A nanobody against a profilin from Caudoviricetes

A tryptophan sits on a helix of the target, one turn from an arginine, with strands lying alongside. The target is a profilin from an unclassified member of the Caudoviricetes, possibly just one domain of it, and the binder is a nanobody of 112 residues. All structures and outcomes here are computed, so the effects on binding are predictions that no experiment has tested.

Target sequence: MGEDSQEVQSAVEGSKVKGLNTEVTDNLELFSKHFTMKERNGIIMITHNETGKVVKRAKSTTAIHEWVTRAIVVLKEHYV

Starting nanobody: EVQLVESGGGLVQAGGSLRLSCVASGISIGGSQMAWYRQPPGNERDWVATILLSLTAYADSVKGRFTVSRDNAKNTLYLQMNSLEPEDTATYYCWDDDNDIWGQGTLVTVSS

The two are predicted to dock like this:
Amino acid sequence: MGEDSQEVQSAVEGSKVKGLNTEVTDNLELFSKHFTMKERNGIIMITHNETGKVVKRAKSTTAIHEWVTRAIVVLKEHYV
Amino acid sequence: EVQLVESGGGLVQAGGSLRLSCVASGISIGGSQMAWYRQPPGNERDWVATILLSLTAYADSVKGRFTVSRDNAKNTLYLQMNSLEPEDTATYYCWDDDNDIWGQGTLVTVSS
């Protein structure tokens, strides 16, 4: 609605970019409070900090990124 | 051997309730990121609900009607489905995201 206003169009786009970068940083900070990621011998492991349980192991960085993305969705429902 | 086995599907009238179970063996599910997905006839598999630790998230289409939970002592994930609609008709799958293991699925048919 106000997005098409000429006076703020550039500022709005800049804010969206900064807001996205801030959201990515906030998401990773939220994730790291609960999980730790380590790599050993090409295997990426995700450990739950409070219990010490390894909850994900994969060689695929795509699989790890997808797991982390889905975990952040759940975390944000409860902590953001 | 790691295995997930769903049960509890069947035929139910619209407005009814059903509880699905997913029993895990060979792994402990007590903190794992696990999810329910469903595949309506002739369609792609859709996300329904996720549980991670004690935290849950739901697809908008089921929010308020479905509840995912788990019983660590029984190593079982549940999906309580209330206020069922014909559009909920699908094969429901349990998925362990941590190990990338799927169950065989259990069919839910909701009649009008």

Residues are numbered sequentially along each chain, without an antibody numbering scheme. The tryptophan and arginine are the target's Trp67 and Arg70, and the binder reaches the site with its three loops, CDR1, CDR2 and CDR3. Every edit is made in the binder, and each mutant is compared with the parent, meaning the best design so far.

1. What does Q33L do in CDR1? The calculation favors it. The binder's Gln33 lies against the target's Trp67 and Arg70, and Leu33 keeps the same neighbors. Leucine probably suits the indole ring and the hydrocarbon stem of the arginine better, since it has no polar amide to shield from water. This mutant becomes the parent.

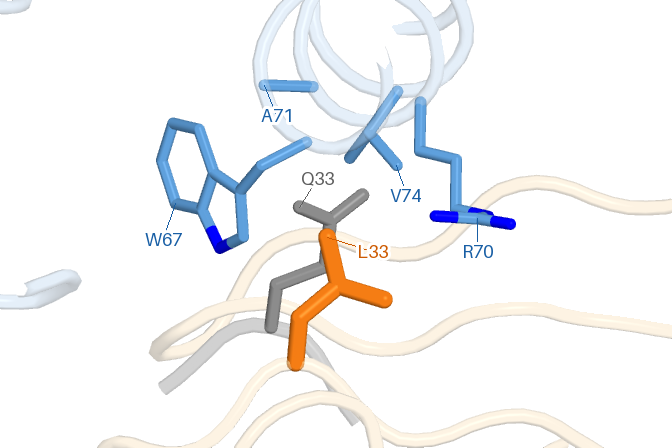
Q33L near the target's Trp67, Arg70, Ala71 and Val74, with the old side chain in gray, the new one in orange and target residues in blue. Only one of the repeated predictions is pictured each time, with dashes for its possible hydrogen bonds; the discussion ignores those that don't recur across predictions.

2. How does A57E fare in CDR2? It brings a large predicted loss. The binder's Ala57 rests on Val73, Val74 and Glu77 of the target helix, whereas the mutant cannot be placed reliably on the target. A longer, negative side chain would plausibly crowd the valines and repel Glu77. Alanine stays.

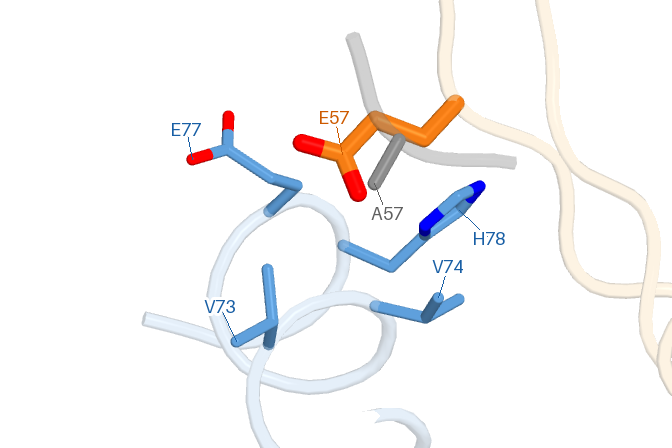
A57E with the target's Val73, Val74, Glu77 and His78.

3. What comes of combining S28D in CDR1 with L53F and T56S in CDR2? The set is computed to be unfavorable. The binder's Ser28 has no consistent partner, and Asp28 only grazes the target's Lys53. Phe53 meets the same target residues as the leucine it replaces, Phe35, His48 and Val55, and Ser56 preserves the backbone hydrogen bond to the target's His78. Contacts even appear elsewhere, including one from the binder's Leu55 to the target's Tyr79. None of this explains the loss or singles out an edit, and the parent stands.

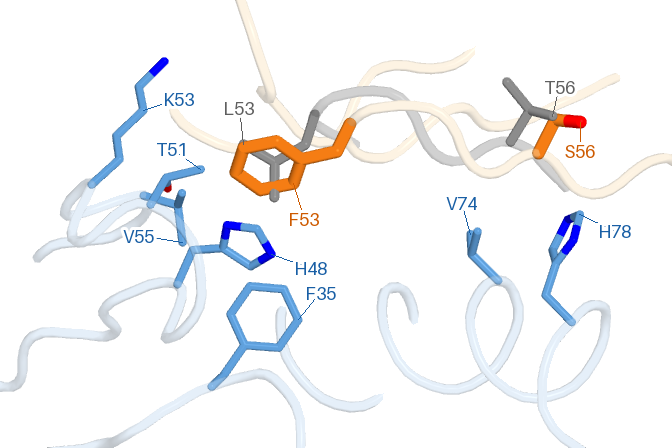
L53F and T56S with the target's Phe35, His48, Thr51, Lys53, Val55, Val74 and His78.

4. With the target's Arg70 close by, what is the effect of L33D? It is strongly disfavored by the calculation. The binder's Asp33 forms a salt bridge with Arg70 but gives up leucine's packing on that residue and on Trp67. In CDR2, Leu52 picks up the target's Val74 while Leu53 loses touch with the target's Val55. The ion pair apparently cannot repay the loss of nonpolar cover on the tryptophan, so leucine is kept.

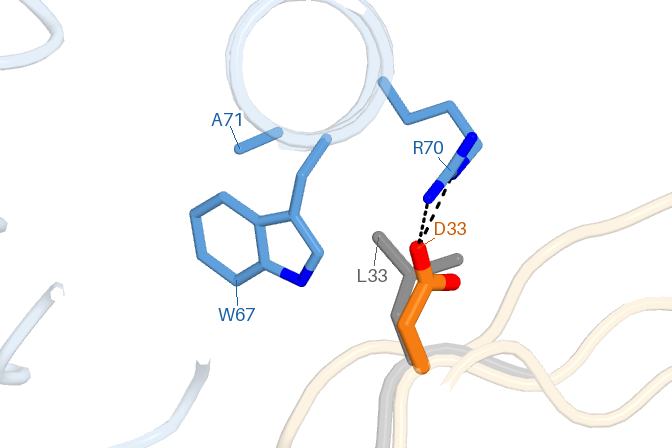
L33D beside the target's Trp67, Arg70 and Ala71.

5. Suppose L52W and A57I in CDR2 are joined by W95D in CDR3: what follows? The predicted effect is sharply negative, and no dependable binding arrangement emerges. In the parent, Leu52 nestles against the target's Phe35, Trp67 and Ala71, Ala57 lies on the helix, and Trp95 leans on Arg70. The mutant enlarges the first two and swaps the third for a small acid. Crowding or lost packing could be responsible, but the edits cannot be separated, and none is kept.

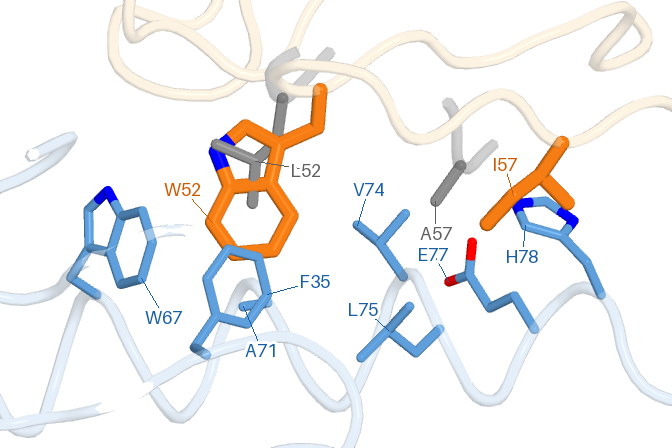
L52W and A57I among the target's Phe35, Trp67, Ala71, Val74, Leu75, Glu77 and His78.

6. What about S32D in CDR1? Here there is a predicted gain. Neither serine nor aspartate holds a lasting contact with the target, and the differences show up in CDR3. There Asp97 packs on the target's Trp67, and Asp98 gains a hydrogen bond to the backbone of the target's Arg57. The effect may be indirect, through loop shape or attraction to a lysine- and arginine-rich surface, though the contacts do not settle it. The new parent carries Q33L and S32D.

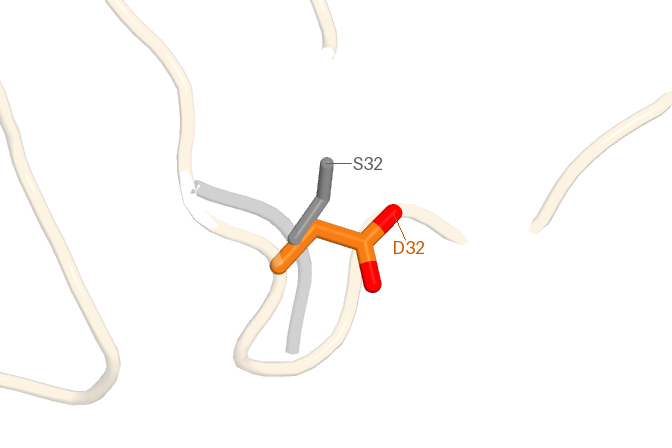
S32D, with no target residue near enough to be drawn.

7. How does T56S behave on its own in CDR2? The predicted effect is about neutral. The binder's Thr56 and Ser56 both hydrogen-bond to the target's His78 through the backbone, so threonine's methyl group seems to matter little. This suggests that the loss in mutant 3 involves its other edits. The parent keeps threonine.

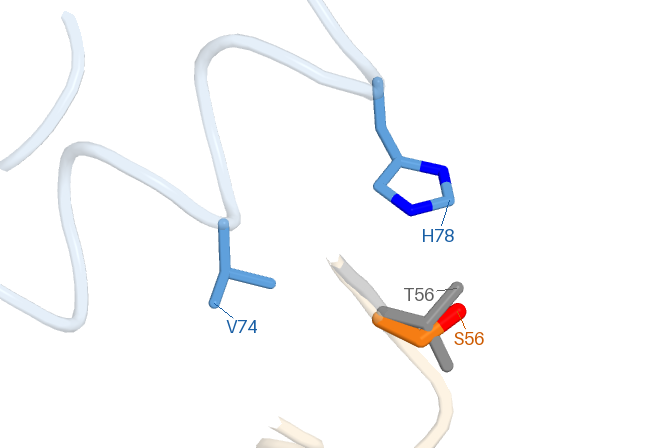
T56S next to the target's Val74 and His78.

8. What happens when D97R reverses a charge in CDR3? It is expected to hurt badly. The binder's Asp97 makes salt bridges with the target's Lys56 and Arg70 and touches Trp67, while the arginine mutant finds no convincing position on the target. A positive side chain between positive partners would likely turn attraction into repulsion. Aspartate remains.

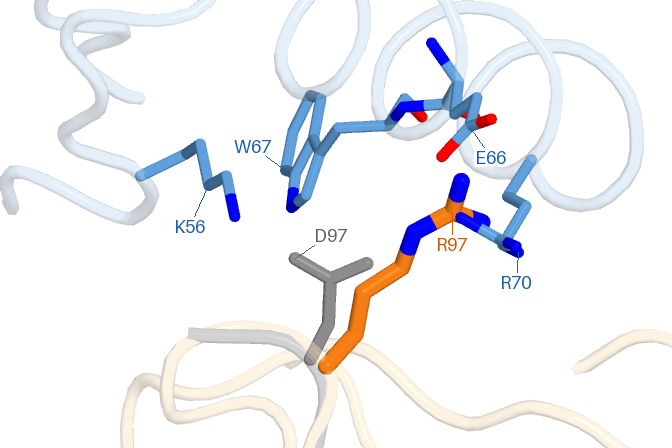
D97R laid onto the parent's pose, with the target's Lys56, Glu66, Trp67 and Arg70.

9. How does an aromatic ring do in CDR1, as L33W? The calculation disfavors it heavily. The binder's Leu33 fits against the target's Trp67 and Arg70, but with tryptophan the complex is too uncertain to read contacts from. Being hydrophobic is apparently not enough, and the double ring may simply need more room than there is. The edit is dropped.

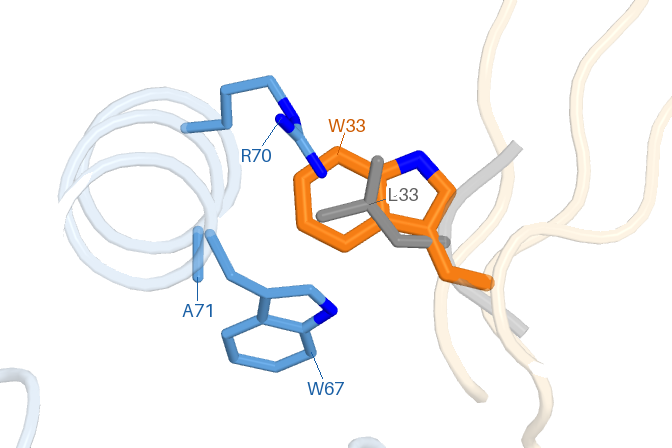
L33W with the target's Trp67, Arg70 and Ala71.

10. What if L33Q restores the starting residue in the current parent? The result is a large predicted loss. The binder's Gln33 still lies on the target's Trp67 and Arg70 and even adds a hydrogen bond to Arg70, while Asp98 loses its bond to the backbone of the target's Arg57. As with aspartate, a polar link to the arginine seems a poor trade for a nonpolar side chain. Leucine stays.

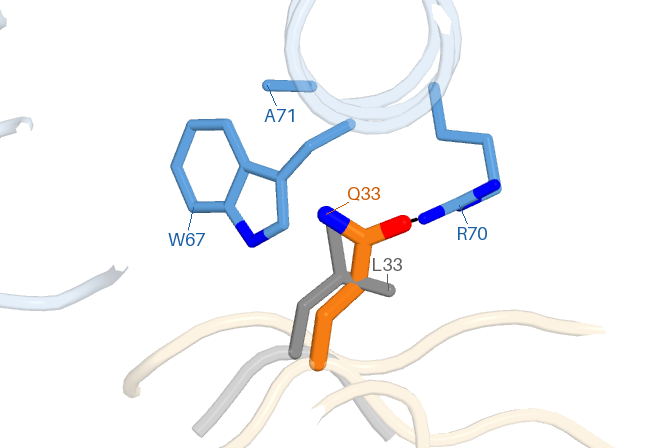
L33Q against the target's Trp67, Arg70 and Ala71.

11. Turning to CDR2, what does A57W bring? It is computed to be very unfavorable. In this parent Ala57 touches the target's Val74, and the tryptophan mutant has no well-defined place on the target. Both this uncharged ring and the earlier glutamate fare poorly, which points to limited space against the helix as a shared cause. The parent is unchanged.

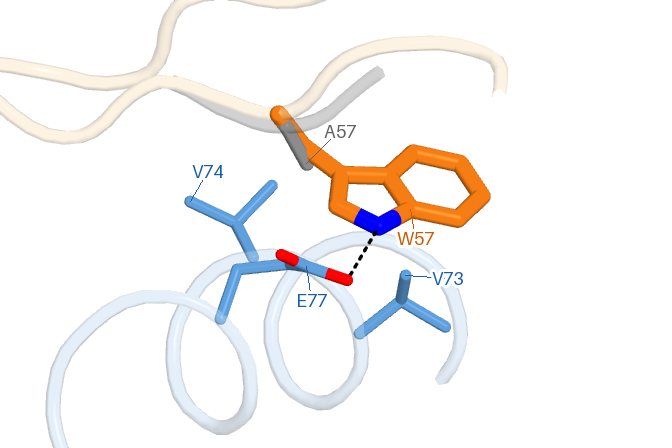
A57W near the target's Val73, Val74 and Glu77.

12. And L33R, back in CDR1? The predicted effect is strongly negative. Leucine's packing on the target's Trp67 and Arg70 gives way to a complex that cannot be modeled with confidence. Arginine can stack on tryptophan, but here it probably brings too much length and sets a positive charge beside Arg70. It is not adopted.

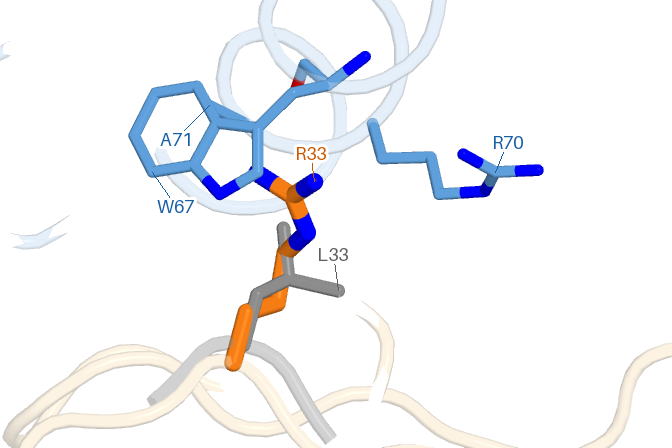
L33R superimposed on the parent's pose, with the target's Trp67, Arg70 and Ala71.

13. What does D97W make of the CDR3 position beside the target's Trp67? A large loss is predicted, with no trustworthy arrangement of the two proteins. The binder's Asp97 touches that ring, but it also pairs with the target's Lys56 and Arg70. Tryptophan cannot form those salt bridges and adds considerable bulk, and either could account for the result. Aspartate is retained.

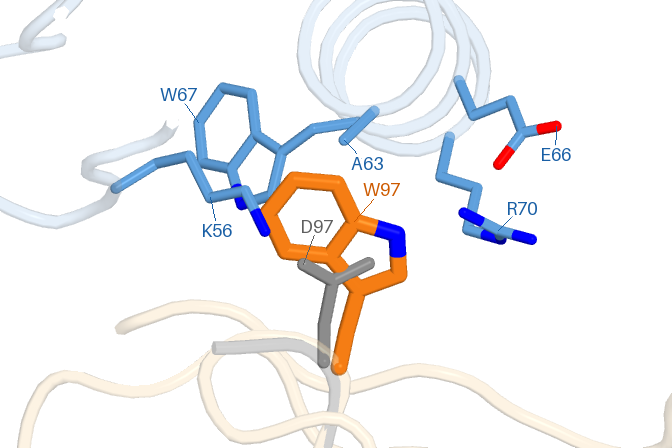
D97W placed on the parent's pose, with the target's Lys56, Ala63, Glu66, Trp67 and Arg70.

14. How do S28D and G31N in CDR1 fare alongside D98S in CDR3? Together they are expected to help. The binder's Gly31 only brushes the target's Val55, whereas Asn31 packs on the target's Lys53 and Val55 and hydrogen-bonds to the backbone of Val54. Asp28, like the serine before it, has no regular partner. Ser98 gives up aspartate's salt bridge and hydrogen bond with the target's Arg57 and just grazes Lys56. Elsewhere, the binder's Leu52 gains the target's Val55, while Leu53 loses Phe35 and Asp97 loses Trp67. The asparagine is a plausible source of the gain, but no mutant isolates it. All three edits pass into the new parent.

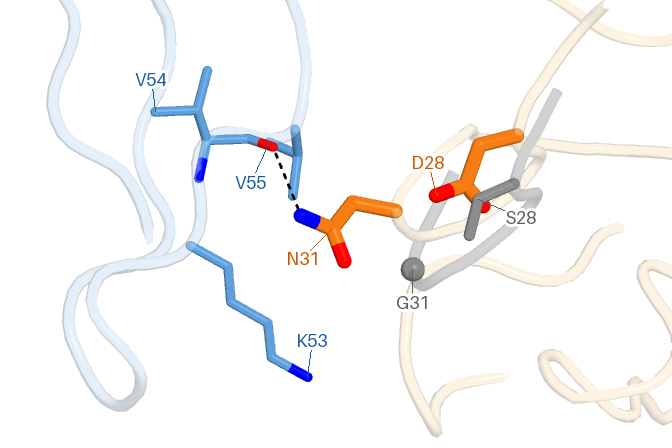
G31N and S28D with the target's Lys53, Val54 and Val55.

15. What is the effect of D97I in CDR3? It is strongly disfavored by the calculation. The parent's Asp97 bridges the target's Lys56 and Arg70, and the isoleucine mutant settles into no reliable position. Isoleucine is far smaller than tryptophan and lacks arginine's positive charge, so the missing carboxylate is the simplest explanation for all three. The parent stands.

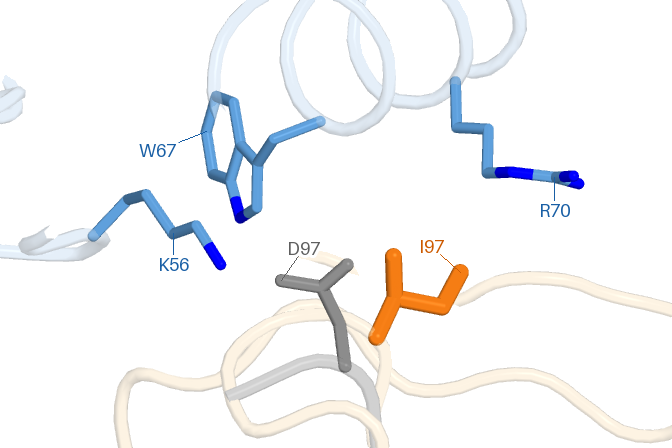
D97I with the target's Lys56, Trp67 and Arg70.

16. What happens with an edit in each loop, L33V, L52Y and D97E? The combination is expected to hurt severely, and its placement on the target is uncertain. Valine shortens the binder's reach toward the target's Trp67 and Arg70. Tyrosine adds bulk where Leu52 fits among the target's Phe35, Val55, Trp67 and Ala71. Glutamate keeps the charge that faces Lys56 and Arg70 but holds it farther out. Any of these could disturb the fit, so none can be blamed alone, and all are discarded.

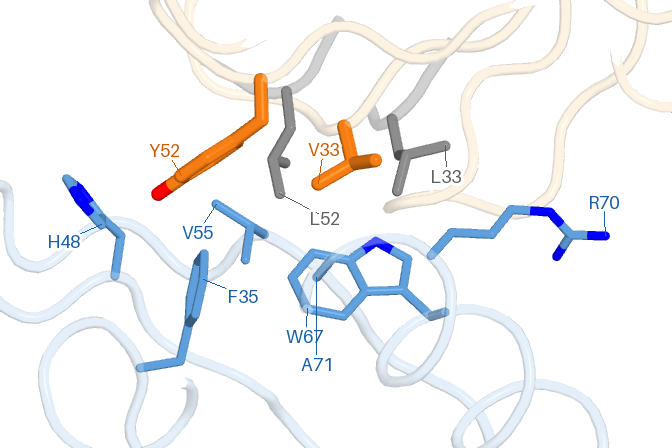
L52Y and L33V among the target's Phe35, His48, Val55, Trp67, Arg70 and Ala71.

17. What does removing a hydroxyl with T56A do in CDR2? The calculation is essentially indifferent. The binder's Ala56 keeps the hydrogen bond to the target's His78, as expected for a bond made by the backbone. The binder's Ala57 gains a contact with the target's Val73, and Asp97 loses its salt bridge to Arg70, with little net predicted effect. Threonine stays.

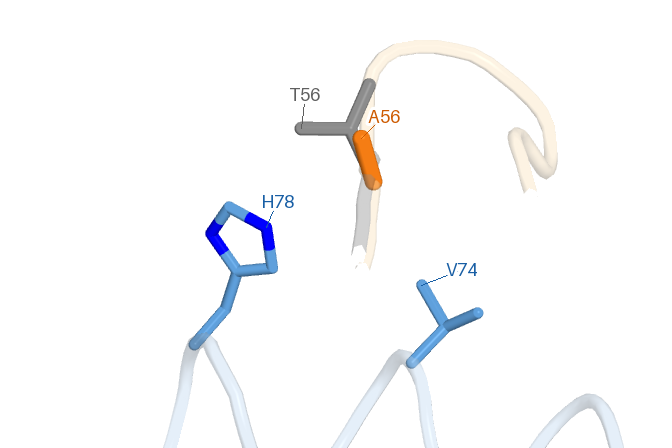
T56A beside the target's Val74 and His78.

18. How does L33S fare in CDR1? It is computed to be unfavorable. The binder's Ser33 still touches the target's Trp67 but, unlike leucine, does not reach Arg70. Its neighbor Asn31 loses its hold on the target's Val54 and Val55, and Leu52 also lets go of Val55. New contacts from the binder's Leu53 to Phe35, and from Asp97 to Lys56 and Trp67, apparently do not compensate. Serine seems too small and polar to fill the space, and leucine is kept.

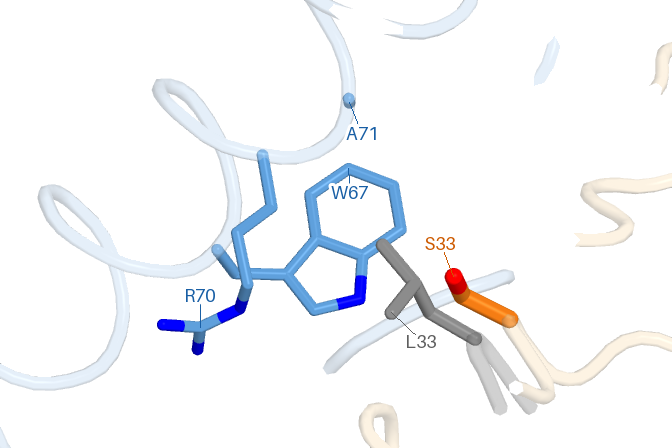
L33S with the target's Trp67, Arg70 and Ala71.

The best design overall is mutant 14, which carries S28D, G31N, S32D, Q33L and D98S. It shows a large predicted gain over the starting nanobody, and its interface is modeled with confidence.

Final nanobody: EVQLVESGGGLVQAGGSLRLSCVASGIDIGNDLMAWYRQPPGNERDWVATILLSLTAYADSVKGRFTVSRDNAKNTLYLQMNSLEPEDTATYYCWDDSNDIWGQGTLVTVSS

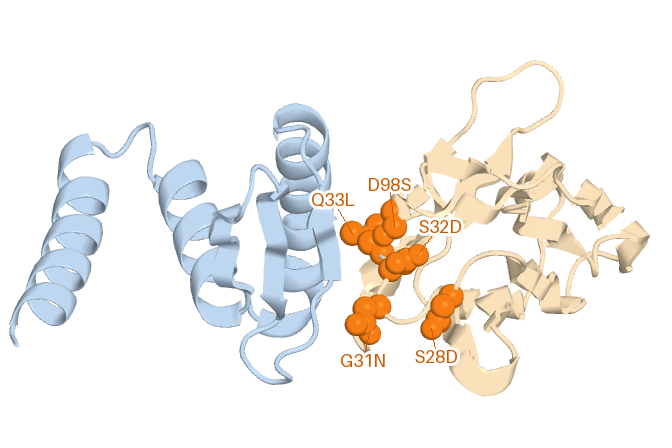
The whole final complex, with the target in pale blue, the binder in pale orange and the side chains that differ from the start as orange spheres.

What, then, does this target want? The predictions favor a medium-sized nonpolar side chain at binder position 33, lying on the target's Trp67 and Arg70, and leucine is the best of those tried. They favor aspartate at binder position 97, facing the target's Lys56 and Arg70, and a small residue, alanine, at binder position 57 against the helix around Val74.

The rest of the modeled interface is largely packing. The binder's Leu52 sits among the target's Phe35, Val55, Trp67 and Ala71, its Leu53 meets His48 and Val55, and its Trp95 lies on Arg70. These three are edited only in combinations, so their individual needs remain uncertain. The binder's Thr50 and Leu55 cover the target's Val74, and its framework Lys63 pairs with Glu77, though none of them is varied. Binder position 56 reaches the target's His78 through its backbone and accepts threonine, serine or alanine. In CDR1, the calculation favors Asp32, apparently indirectly, and Asn31 as part of a set with Asp28 and Ser98.

The predictions argue against polar, charged or oversized side chains at binder position 33, even ones that bond to Arg70. They also disfavor larger residues at position 57, and positive or hydrophobic replacements for the aspartate at position 97.